Shaping a minibinder against Immunity protein 22

The starting design is a helical minibinder of 92 residues, modelled against Immunity protein 22 from Bacillota, or possibly one domain of it.

Target sequence: MEKEGIVSLWVGSIKSDNELMKYVTLIYDQEGECLPSQFIKDFNIDMDEFDEYFIERVFHEKELLHLDELIAGCSYEDIVIPNYITTFGNGLNKGTNCAILLYNFEYNSINTNEISNNNYSFKYIGSVKYNNQ

Starting binder: MEELIKKYFELAEGNAEDYQYLAIILREAIKNGPEEEKKQYKKILLEVYKKLEELGKTIDPALAIKFLEKHKRNPESLKKFVEKKIKEKEKQ

Predicted starting complex, target first:
Amino acid sequence: MEKEGIVSLWVGSIKSDNELMKYVTLIYDQEGECLPSQFIKDFNIDMDEFDEYFIERVFHEKELLHLDELIAGCSYEDIVIPNYITTFGNGLNKGTNCAILLYNFEYNSINTNEISNNNYSFKYIGSVKYNNQ
Amino acid sequence: MEELIKKYFELAEGNAEDYQYLAIILREAIKNGPEEEKKQYKKILLEVYKKLEELGKTIDPALAIKFLEKHKRNPESLKKFVEKKIKEKEKQ
Repeated sequence: MEKEGIVSLWVGSIKSDNELMKYVTLIYDQEGECLPSQFIKDFNIDMDEFDEYFIERVFHEKELLHLDELIAGCSYEDIVIPNYITTFGNGLNKGTNCAILLYNFEYNSINTNEISNNNYSFKYIGSVKYNNQ
Repeated sequence: MEELIKKYFELAEGNAEDYQYLAIILREAIKNGPEEEKKQYKKILLEVYKKLEELGKTIDPALAIKFLEKHKRNPESLKKFVEKKIKEKEKQ
């Protein structure tokens, strides 16, 4: 659901930044129509509830054990990182090497919270404020 | 507005920040603008994304958030922004 001032976070594993880019990038057909990415399909996100320029990806060549290291350098990190650590903790599952952030969006946690297959896995962590007003 | 967007795109000449603004403005125009203009806006948007890809850039979420907060997704405010950018670039 579109929600100003909120960011939603997924963390996971994928084999390269190029594959992560393909996973989250919306597809434009020859008519210029915007079609959902595999990320949007996997998590049942409504195309009308977000803007594509609010998607941010972070990829690391190696697994990381701590969330603050995983999302270091994200937009509004001075607010986003402390808010995630305080609310959800700093630990990550083994094998975690990437993150997806979607700004101005609150994910409905009743939907799919985790996707895993032979090519990638992603888990919804939660949503926090990215501004303090 | 279409002619202003085309002129801004021509004057951007490899500037990644300008391409990011153009992409946001075009997405807003496609969502909220007249149906007869949308097909051309979609064509320009594909070219803008191609330019961003050539530069190895994507749209910065913080830039988009600040820009849309300032202009409140208002078509007239976006038009004035484009006109200002064209004037600034023509002074160079």

The binder's helix 2 lies against the target's Tyr53 and forms salt bridges with its Asp51 and Glu52. Helix 3 covers the target's Tyr28 and reaches Glu33, while helix 4 rests on an aromatic patch made of Tyr53, Phe54, Tyr76, Tyr103 and Tyr130. All structures and effects on binding here come from computation, with nothing measured in an experiment. Each round makes one or more swaps in the running best and is judged against it.

Round 1. K31Y/P61Y/A64W/E69N has a strongly negative predicted effect. Binder Lys31 in helix 2 gives up a salt bridge with target Asp51. In helix 4, large rings replace Pro61 and Ala64, which both touch target Phe54, and Asn69 removes a charge near target Glu4. Crowding is plausible, but the model cannot place this variant reliably, and the four swaps cannot be separated.

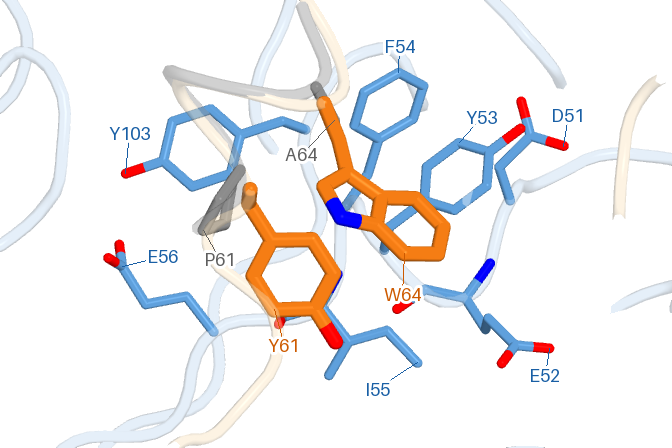
P61Y and A64W laid onto the earlier design's pose near target Tyr53, Phe54 and Tyr103, with old side chains gray, new ones orange and target residues blue. The close-ups each come from a single predicted structure, whose polar contacts are dashed; the description keeps to bonds found in a majority of the models.

Round 2. With P61L/R73E, the binder is far less likely to bind, by the model. Its Pro61 had nestled against target Phe54, Glu56 and Tyr103, and Arg73, in the loop after helix 4, had paired with target Asp51. Reversing that charge could turn attraction into repulsion, though with no dependable pose, either swap may be responsible.

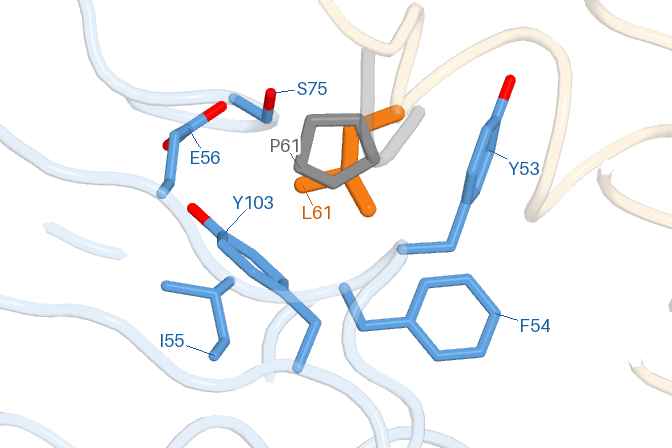
P61L beside target Phe54, Glu56 and Tyr103.

Round 3. For A64W alone, the predicted effect is sharply negative. The small methyl group of binder Ala64 sits against target Tyr53 and Phe54, and tryptophan probably has no room there. The pose becomes uncertain, and this swap could by itself account for round 1.

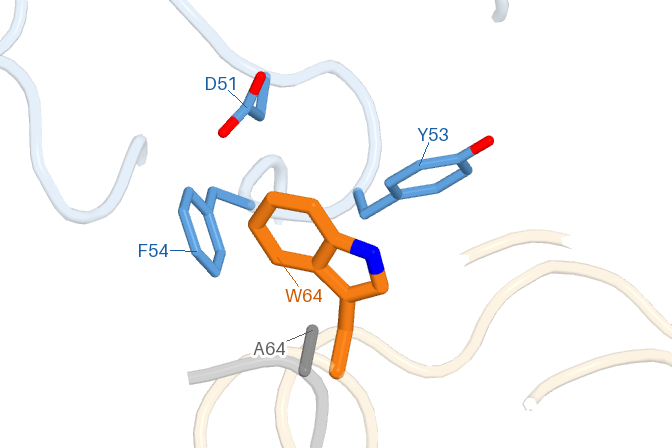
A64W next to target Asp51, Tyr53 and Phe54.

Round 4. I59L makes the design much less likely to bind in the model. Binder Ile59, in the loop before helix 4, leans on target Tyr53. Leucine is the same size but branches farther from the backbone, so shape may be what matters, although there is no trustworthy pose to confirm it.

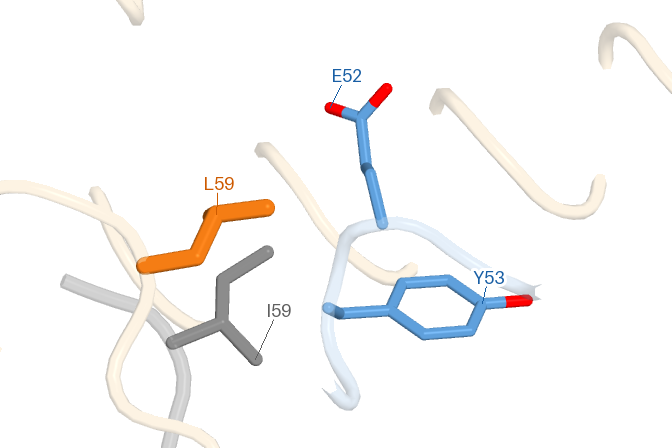
I59L near target Glu52 and Tyr53.

Round 5. The predicted effect of L45H/Y49R is positive. Both helix 3 positions stay against target Tyr28. His45 adds a hydrogen bond to target Tyr53 that leucine could not make, and Arg49 turns a hydrogen bond with target Glu52 into a salt bridge, a good match for this acidic surface. Helix 2 also resettles: Ala23 takes over from Ile24 against Tyr53, Glu28 loses its hydrogen bond to that residue, and Lys31 trades target Asp51 for Glu2. The pair is carried forward as the running best.

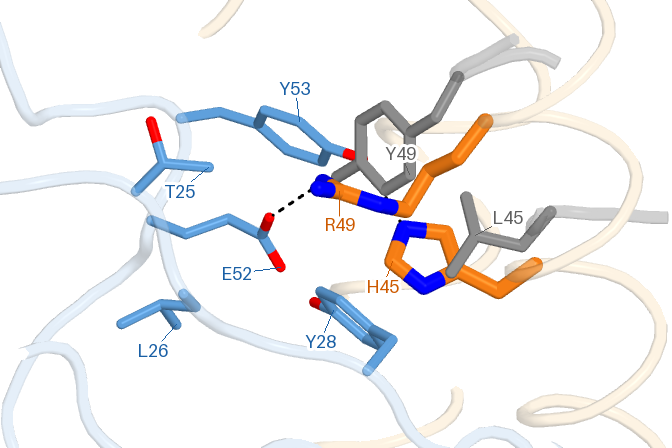
L45H and Y49R with target Tyr28, Glu52 and Tyr53.

Round 6. K42R leaves predicted binding about the same. At this helix 3 position, arginine lies along target Gly32 and Glu33 and forms a salt bridge with Glu33, just as lysine does. Either long, positive side chain seems to serve, and Lys42 stays.

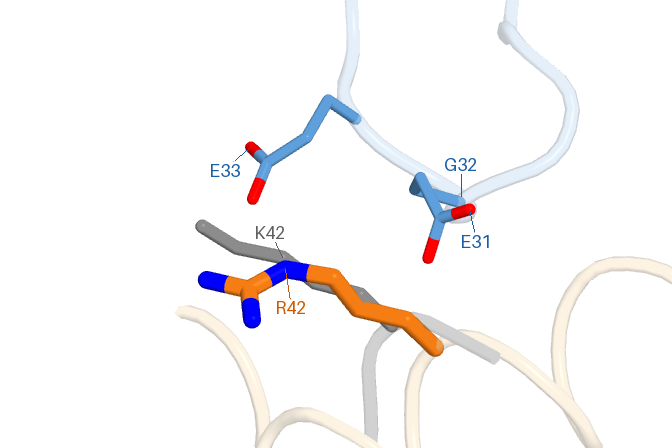
K42R beside target Glu31, Gly32 and Glu33.

Round 7. K31R/K42L is less likely to bind, by the model. Arg31 preserves helix 2's salt bridge with target Glu2, but Leu42, while still touching target Gly32 and Glu33, has no charge to pair with the glutamate. Binder Pro61 and Ala62 also lose aromatic contacts. The missing salt bridge is a reasonable suspect, though neither swap is tested alone.

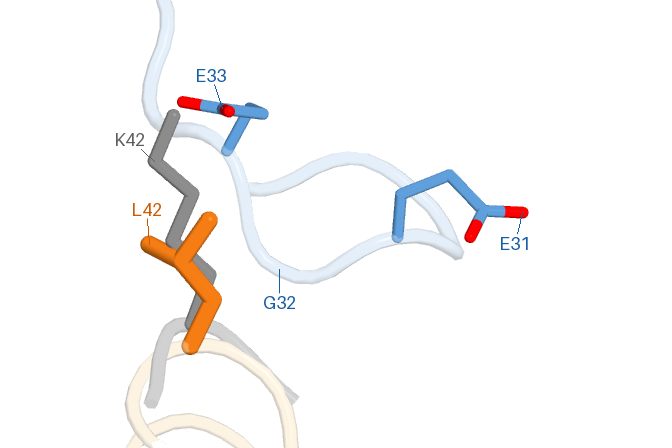
K42L alongside target Gly32 and Glu33.

Round 8. A23T/H45K/A62L/R73Y brings a large negative predicted effect. Bigger side chains replace binder Ala23, which faces target Tyr53, and Ala62, which faces target Tyr76. The His45 ring is taken away from target Tyr28 and Tyr53, and Arg73, by now paired with target Glu2, loses its charge. No reliable pose emerges to show which change matters most.

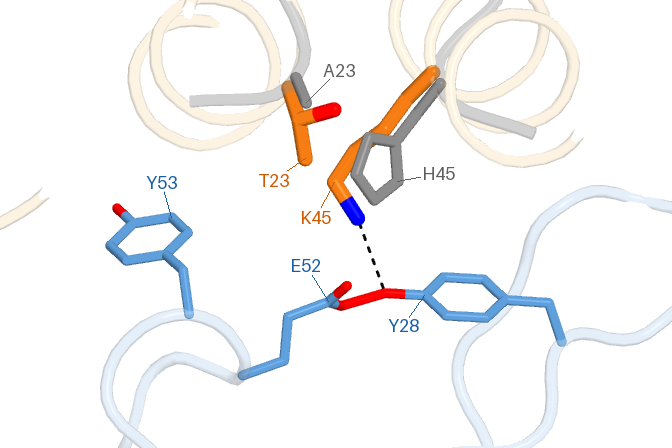
H45K and A23T near target Tyr28, Glu52 and Tyr53.

Round 9. By the model, I65F/R73N is much less likely to bind. In helix 4, Phe65 keeps isoleucine's contacts with target Phe54 and Tyr103 but exchanges Tyr130 for Tyr76. The short, neutral Asn73 drops the salt bridge with target Glu2 and finds no lasting partner. An awkward ring, the lost charge or both could be at fault.

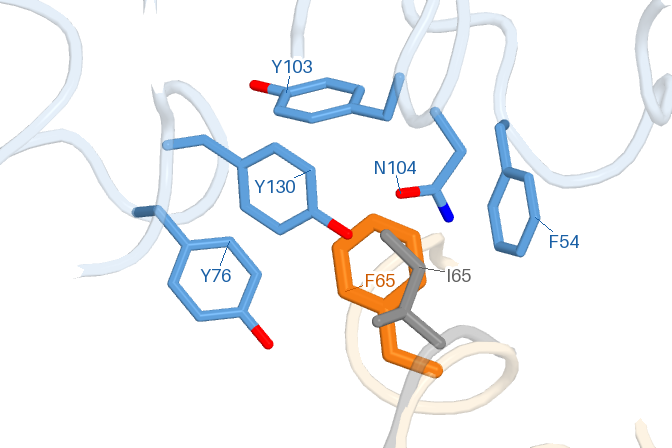
I65F among target Phe54, Tyr76, Tyr103 and Tyr130.

Round 10. Q40E/I59V/A62K/K91S has a positive predicted effect. At the start of helix 4, Lys62 replaces alanine's contact with target Tyr76 with a salt bridge to Glu56 and a hydrogen bond to the Gly73 backbone. Val59 stays against target Tyr53 and, like isoleucine, branches close to the backbone. Nearby, binder Asp60 no longer sits close to the like-charged Glu56, and binder Arg27 gains a hydrogen bond to target Tyr28. Positions 40 and 91, in helices 3 and 5, make no regular contact before or after. Lys62 offers the most obvious explanation, but the gain belongs to the group, and all four swaps join the running best.

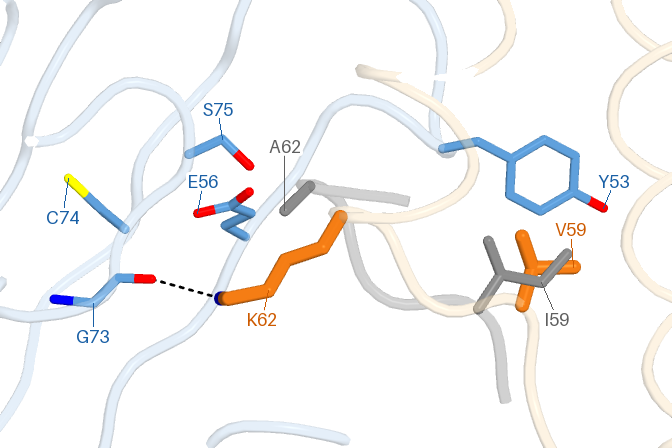
A62K and I59V near target Tyr53, Glu56 and Gly73, with the old binder laid onto the new pose.

Round 11. For P61K, the predicted effect is neutral. Binder Pro61 now rests on target Ile55 and Glu56. Lysine instead touches Tyr53 and donates hydrogen bonds to the backbone of Glu52 and Ile55, while its neighbour Lys62 loses the Glu56 salt bridge. Gains and losses may cancel. Proline is kept, though it is not essential in this setting.

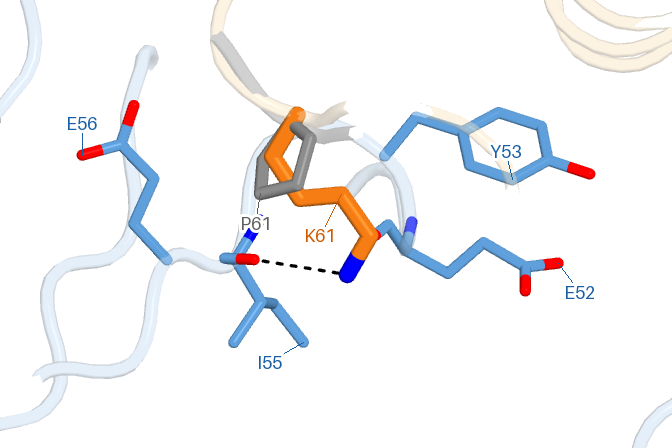
P61K with target Glu52, Tyr53, Ile55 and Glu56.

Round 12. R49M leaves the binder less likely to bind, according to the model. Arg49 in helix 3 lies on target Tyr28, pairs with Glu52 and by now also hydrogen bonds to Tyr53. Methionine merely touches Tyr53, and binder Arg27 loses its bond to Tyr28 too. A long nonpolar chain apparently cannot replace arginine's charged, hydrogen-bonding tip.

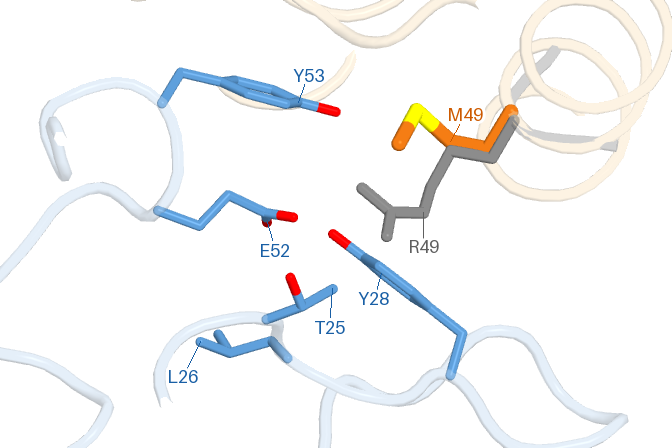
R49M beside target Tyr28, Glu52 and Tyr53.

Round 13. The predicted effect of A64G is negative. Without the methyl group that meets target Tyr53, binder position 64 only grazes Tyr53 and Phe54, and the salt bridge from Lys62 to target Glu56 disappears. Glycine may also loosen helix 4. Taken with round 3, this suggests a space that suits a small side chain.

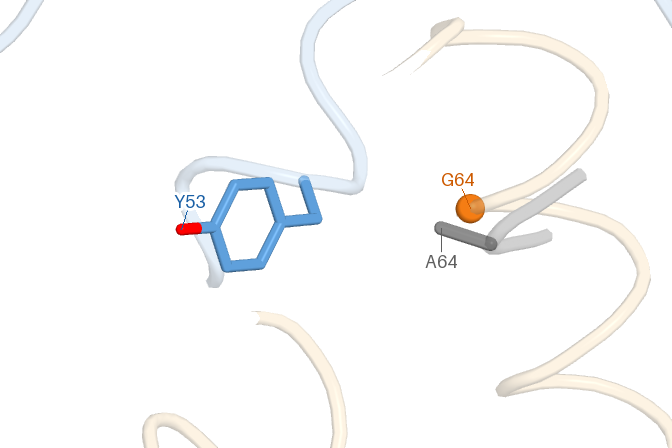
A64G next to target Tyr53.

Round 14. With L68Q, the design is more likely to bind, by the model. Glutamine touches target Phe54 from helix 4, as leucine does, so its own contacts do not explain the gain. The differences lie nearby: binder Ala64 meets Phe54, Glu69 hydrogen bonds to target Tyr130, and Lys72 takes over from Arg73 in pairing with target Glu4. The helix may simply seat better. Gln68 enters the running best.

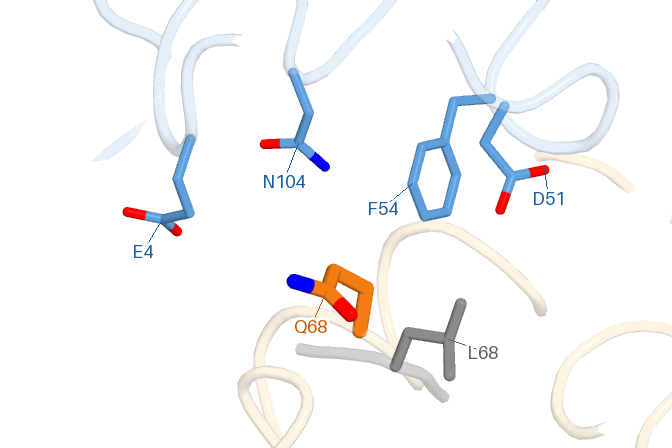
L68Q near target Glu4, Asp51, Phe54 and Asn104.

Round 15. Q68W makes no real difference to predicted binding. Tryptophan keeps the contact with target Phe54, and binder Arg27 gains one with target Glu52. Position 68 appears to have room for bulk, unlike position 64 a turn earlier, and polarity alone is unlikely to explain round 14. Glutamine remains.

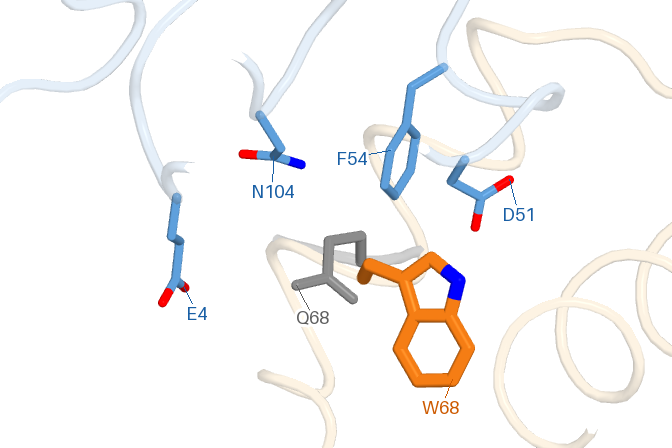
Q68W with target Glu4, Asp51, Phe54 and Asn104.

Round 16. For K42F/H45L/R73K/K87E, the predicted effect is heavily negative. Phe42 spreads over target Tyr28, Gly32 and Glu33 but forfeits the salt bridge. Leu45 only brushes target Tyr28 and Tyr53, losing histidine's hydrogen bond, and those from binder Arg27 and Arg49 to the two tyrosines go as well. Lys73 still pairs with target Glu2, and position 87 in helix 5 stays clear of the interface. The weakened polar network around helix 3 is the likeliest cause, though no swap is isolated.

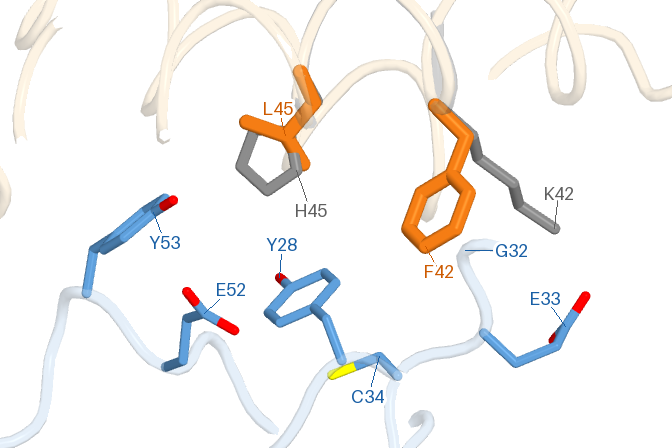
K42F and H45L near target Tyr28, Gly32, Glu33 and Tyr53.

The overall best is the design from round 14, carrying Q40E/L45H/Y49R/I59V/A62K/L68Q/K91S. Its modelled interface is confident, and it is predicted to be far more likely to bind than the start.

Final binder: MEELIKKYFELAEGNAEDYQYLAIILREAIKNGPEEEKKEYKKIHLEVRKKLEELGKTVDPKLAIKFQEKHKRNPESLKKFVEKKIKEKESQ

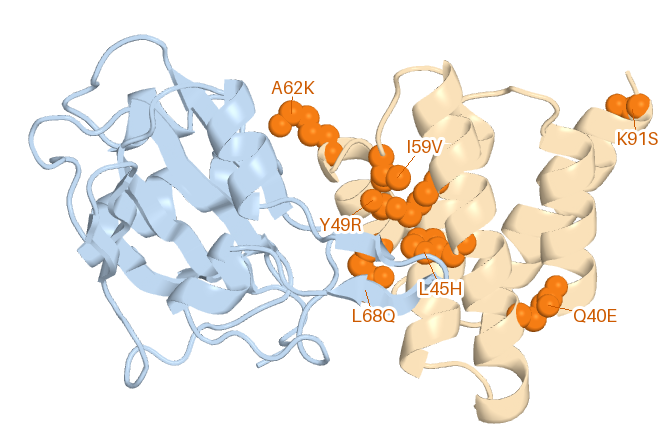
The final complex, with the target pale blue, the binder pale orange and side chains that differ from the start shown as orange spheres.

So what does this target want? The predictions favor a close fit over its aromatic residues, ringed by positive charges that meet its glutamates. Around target Tyr53 and Phe54, that means alanine at binder position 64 and valine or isoleucine at 59, with Ala23 and Ile65 completing the surface. Position 68 accepts glutamine or tryptophan, and 61 proline or lysine.

At target Tyr28, Glu52 and Tyr53, the model prefers side chains that both lie against rings and make polar bonds: binder Arg27, His45 and especially Arg49. Lysine or arginine at 42 suits target Glu33, Lys62 suits Glu56, and Lys31, Lys72 and Arg73 meet Glu2 and Glu4.

The clearest things to avoid, by these predictions, are tryptophan or glycine at 64, leucine at 59 and methionine at 49. Removing the positive charge at 42 or 73 also looks risky, although that evidence comes only from combined swaps.